# Substitutions in a minibinder against RNA polymerase sigma-70 factor

The target is an RNA polymerase sigma-70 factor from Sphingobacteriaceae.

Target sequence: MELDQNSFEILFKSNYKRLCNVALRFVNDLAIAENIVQDVFCRFWEKRHQLGIQLSVQAYLRRAVINESLNYLKKEQALAKRNEVYAMEKMDERNSTEDLLFAKDAQQQINLAINSLPPACKQVFLLSRFEKLSYKQIAETLNISVKTVENQVSKALKILRGQLILIFLYIFFELM

Starting binder: SEYLEKLKKKEELMSKMKDSQFKINEAAQKKDREAVKENFVEFLKLLEEYAKVSGEDFGEPFEAAKPFYDFIELVLDD

Predicted complex (target, then binder):
Amino acid sequence: MELDQNSFEILFKSNYKRLCNVALRFVNDLAIAENIVQDVFCRFWEKRHQLGIQLSVQAYLRRAVINESLNYLKKEQALAKRNEVYAMEKMDERNSTEDLLFAKDAQQQINLAINSLPPACKQVFLLSRFEKLSYKQIAETLNISVKTVENQVSKALKILRGQLILIFLYIFFELM
Amino acid sequence: SEYLEKLKKKEELMSKMKDSQFKINEAAQKKDREAVKENFVEFLKLLEEYAKVSGEDFGEPFEAAKPFYDFIELVLDD
């Protein structure tokens, strides 16, 4: 792929925020999301002449960000299993972040509900609904069976439908 | 008096809005996409009437309507 520095700068500026939002849905930490996107762009620039991109560059970058986000979550989950007590203490430290103070608008309440999903069904839900992957594509991405994908999607949808009343009350509470 | 009539109308509208909210939740649990849409539109009409009677600006709730409706749509489709 032939890409000069000026075209790269335009690509970076026009996609950075959107790709950070993609990563943020998975990792739920803005600093980590920004690091993931920056690393993806750095690797893309370094390998730009070697890449045989059959799809749009935007689709390639989005996939790279998703894959890196999933790799981060896999490492995080493995660490949490080995250090369950330590992981609980880490969660307490994260609860003091300023990100939790912005729970006032509708989109933030929706994001909180999604982030409360068990990790396995959260990943499947995000890939299905926001990334529009087929169940077969999700199964390949996560290295699980299509049946497991179906079950996890169903579980996520049931949990989120059960939370609709609370989200509704939050958004319109002043009227009630 | 005019005050009492206004208060009665606000309470009537609040009751109807609660009914619409309940119907939206029921329709979502049944995955009834048309009922969700119909009752959400009804809720927004009632919210607009309530705002007019109250003389209040409910800009934030109306701005939230689209994202929330889109979220309901995301969780209906198996």
């Amino acid at each position: 792929m032939e890409l000069d520095q000026n075209s790269f700068e335009i690509l970076f500026k026009s996609n950075y925020k959107r790709l950070c939002n993609v990563a943020l849905r998975f990792v739920n930490d803005l600093a980590i999301a920004e690091n993931i996107v920056q690393d993806v762009f750095c690797r893309f620039w370094e390998k730009r002449h070697q890449l045989g991109i059959q799809l749009s560059v935007q689709a390639y970058l989005r996939r790279a960000v998703i894959n890196e986000s999933l790799n981060y979550l896999k490492k995080e989950q493995a660490l949490a299993k080995r250090n369950e007590v330590y992981a609980m203490e880490k969660m307490d430290e994260r609860n003091s972040t300023e990100d939790l103070l912005f729970a006032k608008d509708a989109q933030q309440q929706i994001n909180l509900a999604i982030n409360s999903l068990p990790p396995a069904c959260k990943q499947v839900f995000l890939l299905s609904r926001f990334e529009k992957l087929s169940y077969k594509q999700i199964a390949e991405t996560l290295n699980i069976s299509v049946k497991t994908v179906e079950n996890q999607v169903s579980k996520a949808l049931k949990i989120l439908r059960g939370q609709l009343i609370l989200i509704f009350l939050y958004i319109f509470f002043e009227l009630m | 008096s005019e005050y009492l009539e206004k208060l009665k109308k606000k309470e009537e509208l609040m009751s109807k809005m609660k009914d619409s909210q309940f119907k939206i939740n029921e329709a979502a649990q049944k995955k009834d996409r048309e009922a969700v849409k119909e009752n959400f539109v009804e809720f927004l009409k009632l919210l607009e009437e309530y705002a007019k009677v109250s003389g209040e600006d409910f800009g934030e709730p109306f701005e939230a309507a689209k994202p929330f409706y889109d979220f309901i749509e995301l969780v209906l489709d198996d």

All structures and outcomes here are computed predictions, with no assay behind them.

## A64Q and P67E

Both residues sit in binder helix 3, where A64 grazes target A106 and I171, and P67 grazes target Q107 and I110. On a quick pass, the pair is predicted to help binding. Q64 meets target D105 and hydrogen-bonds to the A106 backbone, while E67 rests against A106 and Q107. Longer side chains may reach this polar edge better, and losing a proline may steady the helix. This mutant becomes the running best.

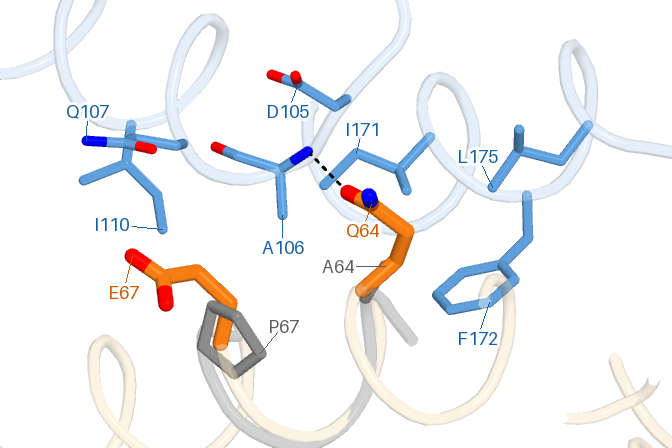
A64Q and P67E near target D105, A106 and Q107, with old side chains gray, new ones orange and target residues blue. In every panel, a dashed line is a polar contact in that particular model; some don't hold up in repeat predictions, and the text doesn't count them.

## F22M and A65G

F22, in helix 1, lies against target I165 and L169, and A65, in helix 3, touches target F172. With both substitutions engineered in, the target is expected to find a far looser partner. No reliable pose emerges. Losing the aromatic ring, loosening the helix with glycine, or both could be responsible.

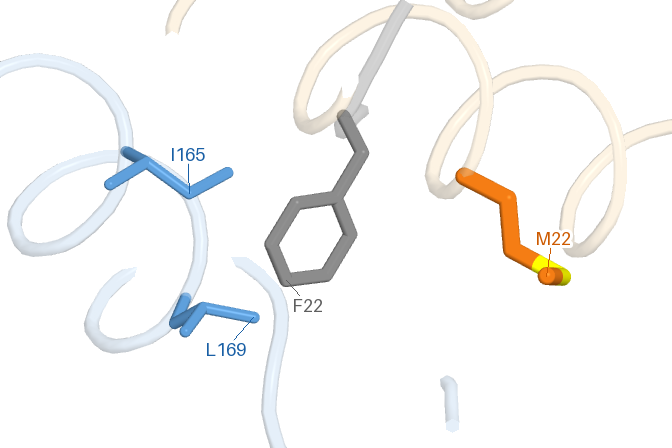
F22M beside target I165 and L169.

## M14I, A28V, E67K and L76V

Binder M14 touches target M176, and E67 touches A106 and Q107. A28 and loop residue L76 both skim target R161. In predicted binding, this mutant is on par with the running best, which stays. V28 settles against target R161 and L164, but I14 loses M176, K67 makes only glancing contact and V76 remains marginal. Gains and losses may cancel.

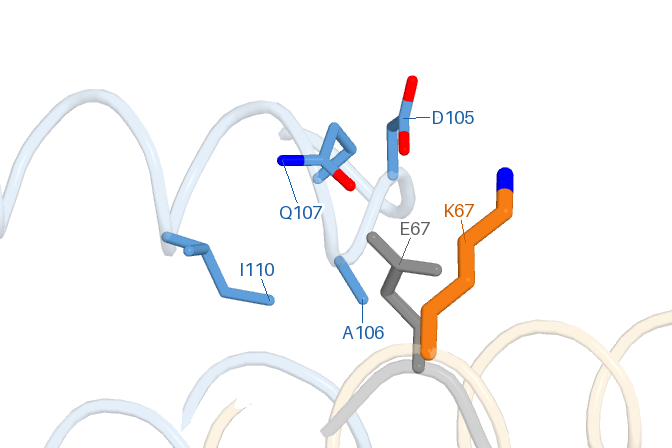
E67K near target D105, A106, Q107 and I110.

## M17R, N25Q, F43V and I72R

Binder M17, N25 and I72 touch target M176, I165 and L164, respectively, and F43 in helix 2 meets F168 and F172. This variant is modelled as a far weaker binder than the running best. R17 and V43 lose steady contact, Q25 shifts to F168, and R72 stays on L164. Removing a ring and placing charges against hydrophobic residues are both plausible costs.

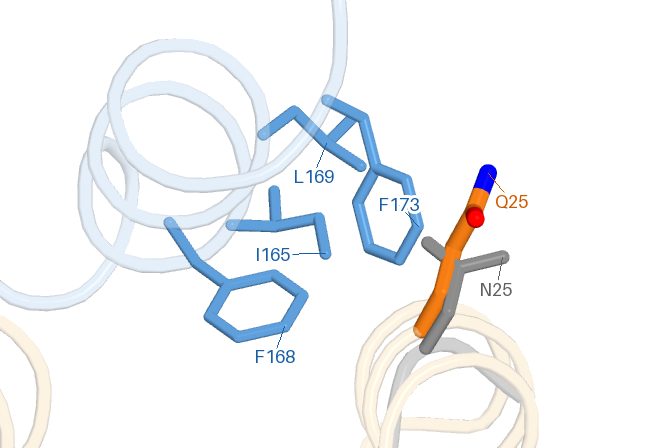
N25Q near target I165, F168 and L169, with the earlier binder overlaid on the mutant's pose.

## N25D and P61K

N25, in helix 1, touches target I165, and P61, in helix 3, brushes target F172. At a first look, the pair seems binding-neutral in the prediction and is not kept. D25 retains I165. K61 forms a salt bridge with target E174 and a hydrogen bond to the I171 backbone, perhaps gaining little because such bonds compete with water.

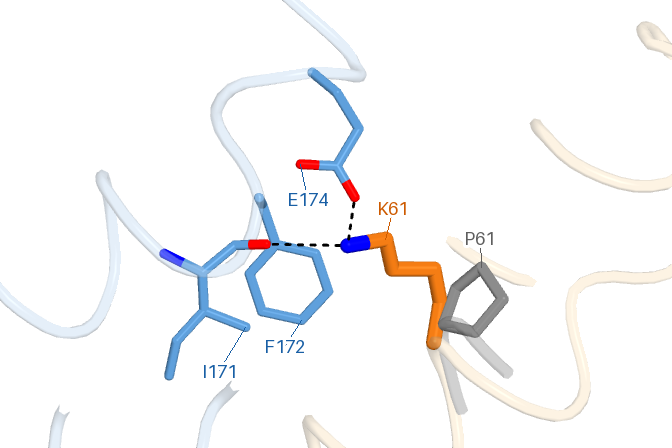
P61K with target I171, F172 and E174.

## K16E and A65F

Binder K16 has no lasting target contact, and A65 touches target F172. With these substitutions, the target is predicted to find an essentially unchanged partner, so the running best stands. E16 stays off the interface, while F65 spreads across target F168, I171, F172 and L175. Binder F40 and L47 lose their contacts with F168 and F172, so the ring may partly replace existing packing.

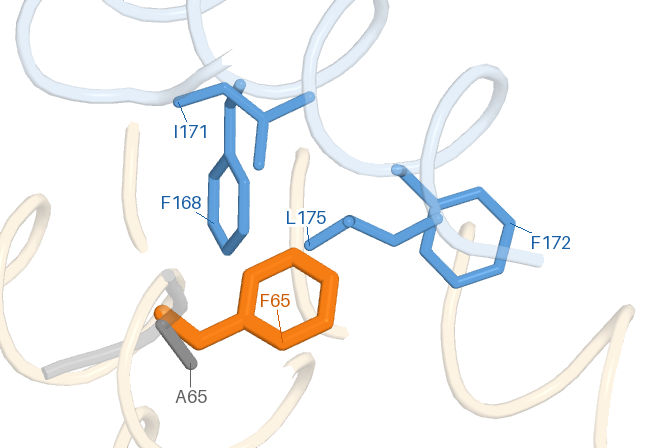
A65F among target F168, I171, F172 and L175.

## K31R and F71D

Loop residue K31 sits near the like-charged target R161. F71, in helix 3, nestles among target I110, I114, L160 and L164. For binding, the mutant is computed to be far inferior to the running best, and its pose is uncertain. R31 preserves the charge, so the likelier culprit is D71, a carboxylate facing a hydrophobic pocket.

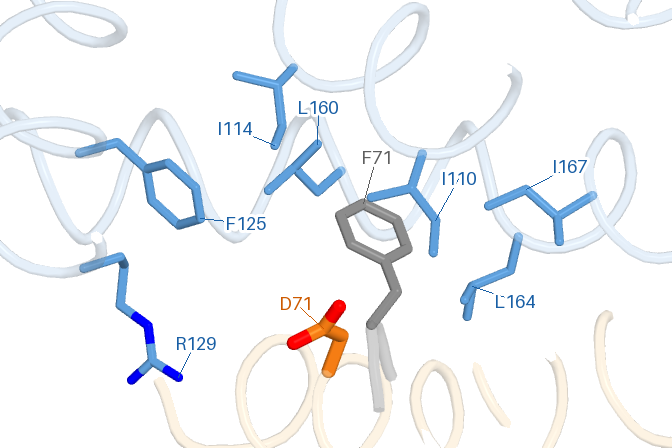
F71D amid target I110, I114, L160 and L164.

## M14I and K52D

M14, in helix 1, touches target M176, while K52, in helix 2, is off the interface. The variant's predicted binding is about that of the running best, which stays. I14 keeps M176 this time and D52 makes no steady contact, consistent with tolerance at both positions.

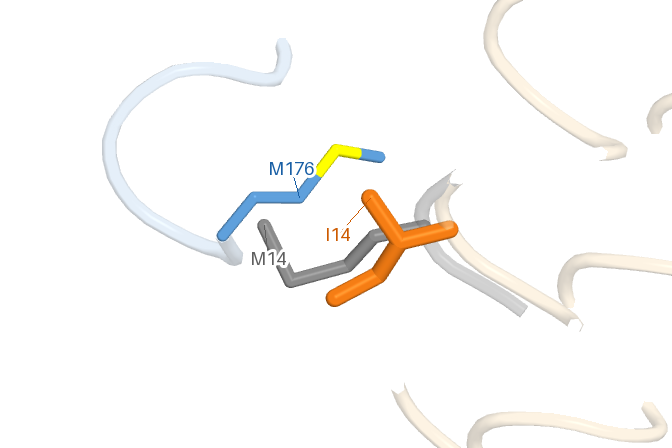
M14I beside target M176.

## F43L and E67L

Binder F43 meets target F168 and F172, and E67 meets A106 and Q107. A quick pass predicts that the pair hurts binding badly. L43 retains only F168 and L67 only A106, and helix 1 loses contacts with target F168 and L169. Since F43V also appeared in a poor mutant, a smaller residue at 43 is suspect, though neither mutant isolates it.

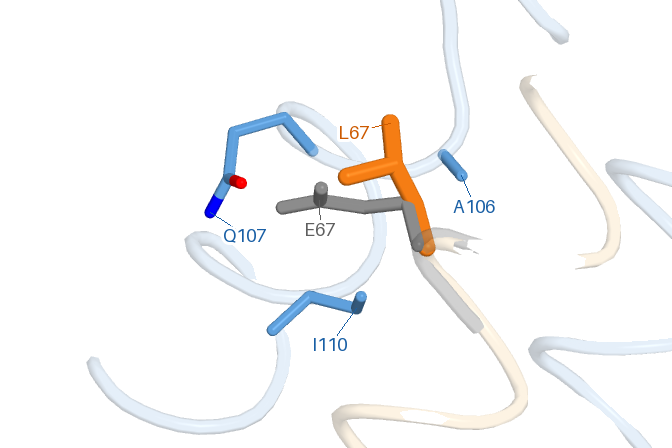
E67L near target A106, Q107 and I110.

## Q29F, Q64M, F68Y and D77Q

Binder Q29 and Q64 hydrogen-bond to the backbones of target R161 and A106, respectively. F68 lies among target L164, I167, F168 and I171, and D77 skims R129 and L157. With all four substitutions, the target is expected to find a much looser partner. No dependable pose results. Possible causes include removing the glutamines' hydrogen bonds and pushing a hydroxyl into a nonpolar site.

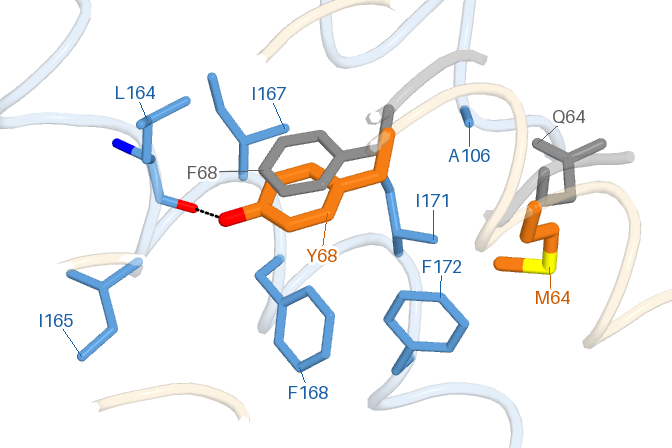
F68Y and Q64M near target A106, L164, I167, F168 and I171.

## L4M and P61K

Binder L4 is away from the interface, as far as steady contacts go, and P61 grazes target F172. The prediction puts this mutant level with the running best, which is retained. M4 adds no contact. K61 again pairs with target E174, while binder F22 loses I165 and L169. The salt bridge again brings no net gain.

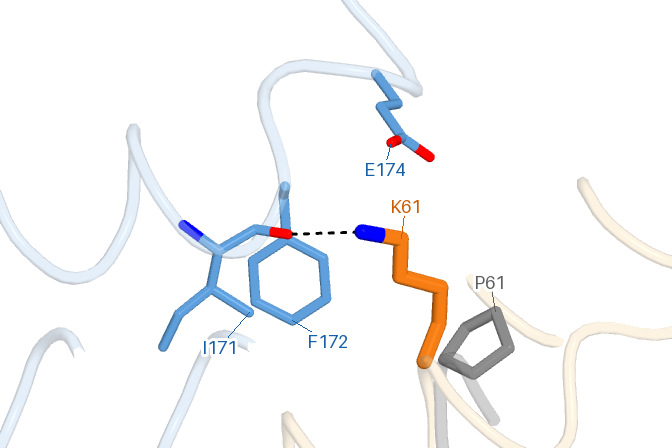
P61K alongside target I171, F172 and E174.

## K18I and N25D

In helix 1, K18 brushes target L169 and N25 touches I165. This variant is predicted to be a stronger binder than the running best, and replaces it. I18 reaches target M176, while D25 stays on I165. N25D was earlier part of a neutral mutant, which suggests, without isolating it, that a nonpolar residue at 18 suits this hydrophobic stretch.

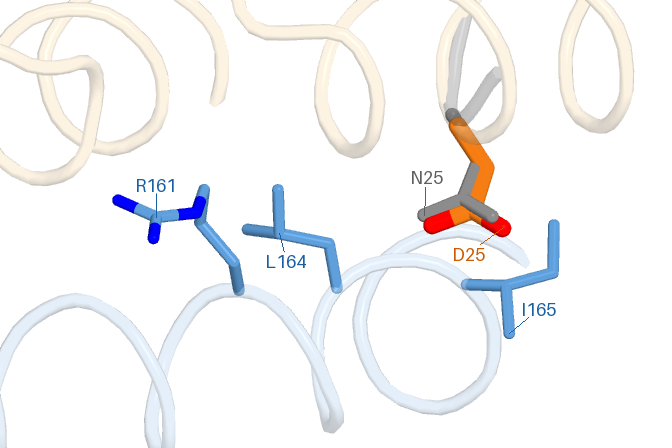
N25D near target R161, L164 and I165.

## Q29N and A65F

Binder Q29 hydrogen-bonds to the target R161 backbone, and A65 touches F172. On first inspection, the pair is predicted to be binding-neutral and is set aside. The shorter N29 loses the bond, while F65 covers target F168, I171, F172 and L175. The added packing may offset the loss.

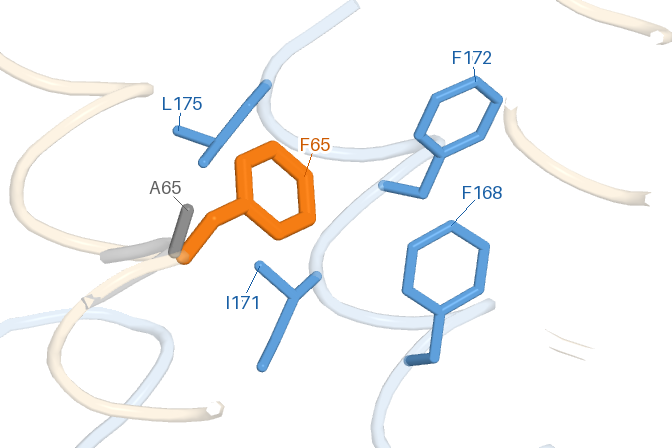
A65F against target F168, I171, F172 and L175.

## S54A and A65F

S54, in helix 2, has no persistent target contact, and A65 touches target F172. With these built in, the target should find a similar partner by the prediction, so the running best holds. A54 stays clear of the target. F65 fills the same patch, but binder Q21 loses its hydrogen bond to F168 and F22 loses L169, apparently another exchange of contacts.

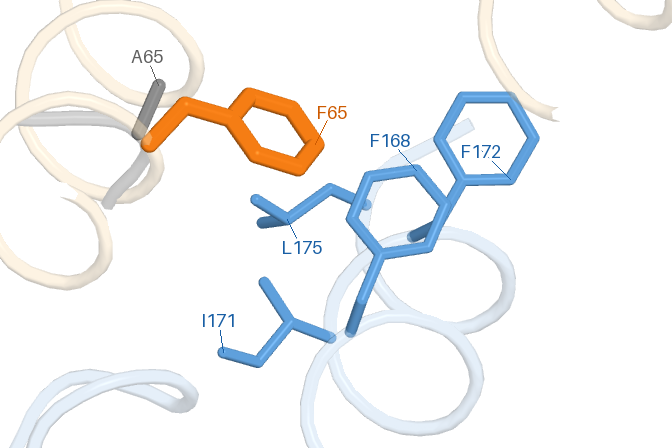
A65F next to target F168, I171, F172 and L175.

## I24T, F43W, F71M and L76A

Binder I24 and F43 both touch target F168, with F43 also on F172. F71 occupies the pocket by target I110 and L160, and L76 skims R161. In modelled binding, the mutant falls far below the running best. The pose changes: M71 and A76 lose steady contact, T24 keeps F168, and W43 meets I165 and F168. Altering two phenylalanines at once may spoil the fit.

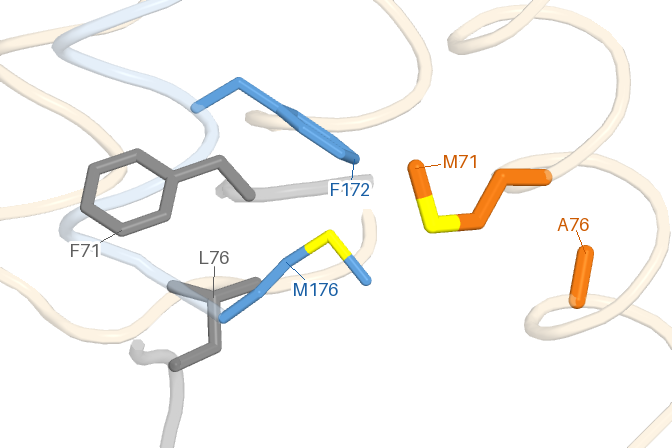
F71M and L76A with target F172 and M176, the earlier binder overlaid on the mutant's pose.

## Q29N, V41E, A65F and E67L

Binder Q29 bonds to target R161, A65 touches F172, and E67 touches A106 and Q107. V41, in helix 2, has no steady contact. This variant is computed to bind more strongly and becomes the running best. N29 rests on R161, F65 covers its hydrophobic patch, L67 keeps both neighbors, and E41 stays off the target.

Q29N with A65F was neutral on this background, so the gain appears to need V41E, E67L or both. Leucine may suit the small, nonpolar A106, though the contacts do not settle this. Its presence here also strengthens the suspicion that F43L caused the earlier drop.

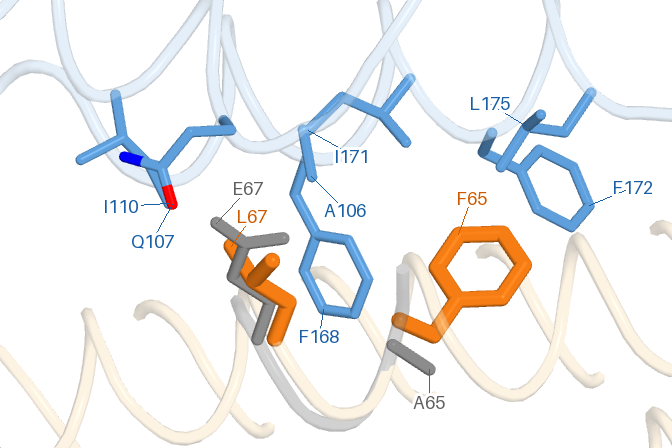
E67L and A65F near target A106, Q107, F168, I171, F172 and L175.

## A28V and L74F

Binder A28 grazes target R161 and L164. L74, in helix 3, lies against target R129 and F130, with a backbone hydrogen bond to R129. A quick pass predicts that the pair hurts binding, so it is dropped. V28 meets R161 and L164 more fully, and F74 adds target F125 while keeping the bond. The contacts do not explain the decline.

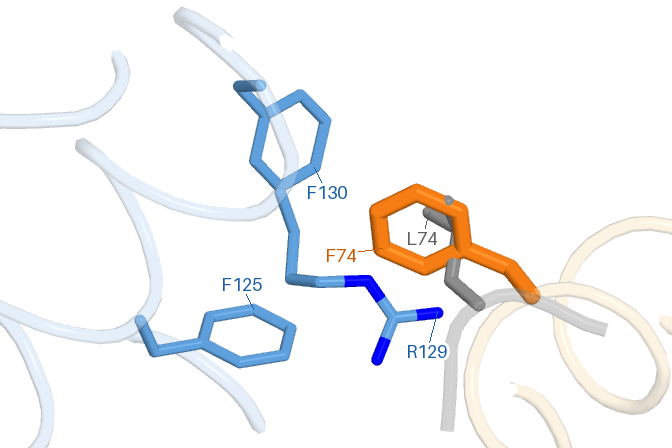
L74F with target F125, R129 and F130.

## The overall best design

The best design carries K18I, N25D, Q29N, V41E, A64Q, A65F and P67L. It has a confidently modelled interface and is predicted to bind far better than the start.

Final binder: SEYLEKLKKKEELMSKMIDSQFKIDEAANKKDREAVKENFEEFLKLLEEYAKVSGEDFGEPFEQFKLFYDFIELVLDD

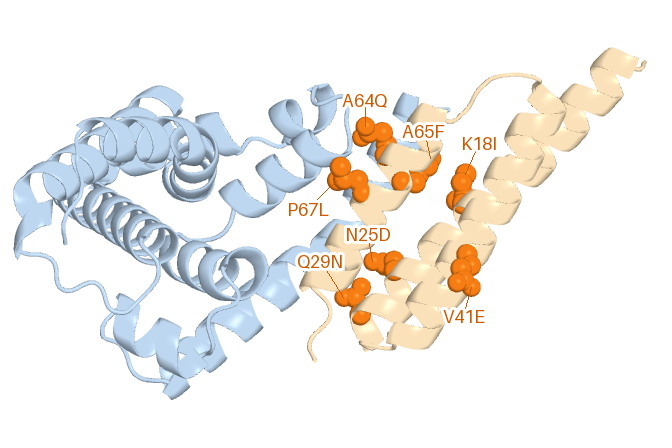
The whole final complex, with the target pale blue, the binder pale orange and side chains that differ from the start as orange spheres.

## What this target wants

The predictions favor broad hydrophobic coverage of the target helix running from L157 to L175. Binder F71 fills the pocket of I110, I114, L160 and L164, F68 covers L164 through I171, F43 meets F168 and F172, and F22 covers I165 and L169. Every mutant that replaces one of these phenylalanines fares far worse, although always with other substitutions present.

Around that core, the predictions favor nonpolar side chains at binder 14, 17 and 18 facing target F172, F173 and M176. Binder F65 and L67 fit the best design, but neither is shown to help alone. Polar anchors come from binder Q21 and Q64, which bond to the backbones of target F168 and A106, and from the backbones of binder L74 and V75, which bond to R129 and R161.

The predictions argue against charges in the hydrophobic core, replacing its phenylalanines, and assuming that an extra salt bridge or a bulkier side chain will tighten binding.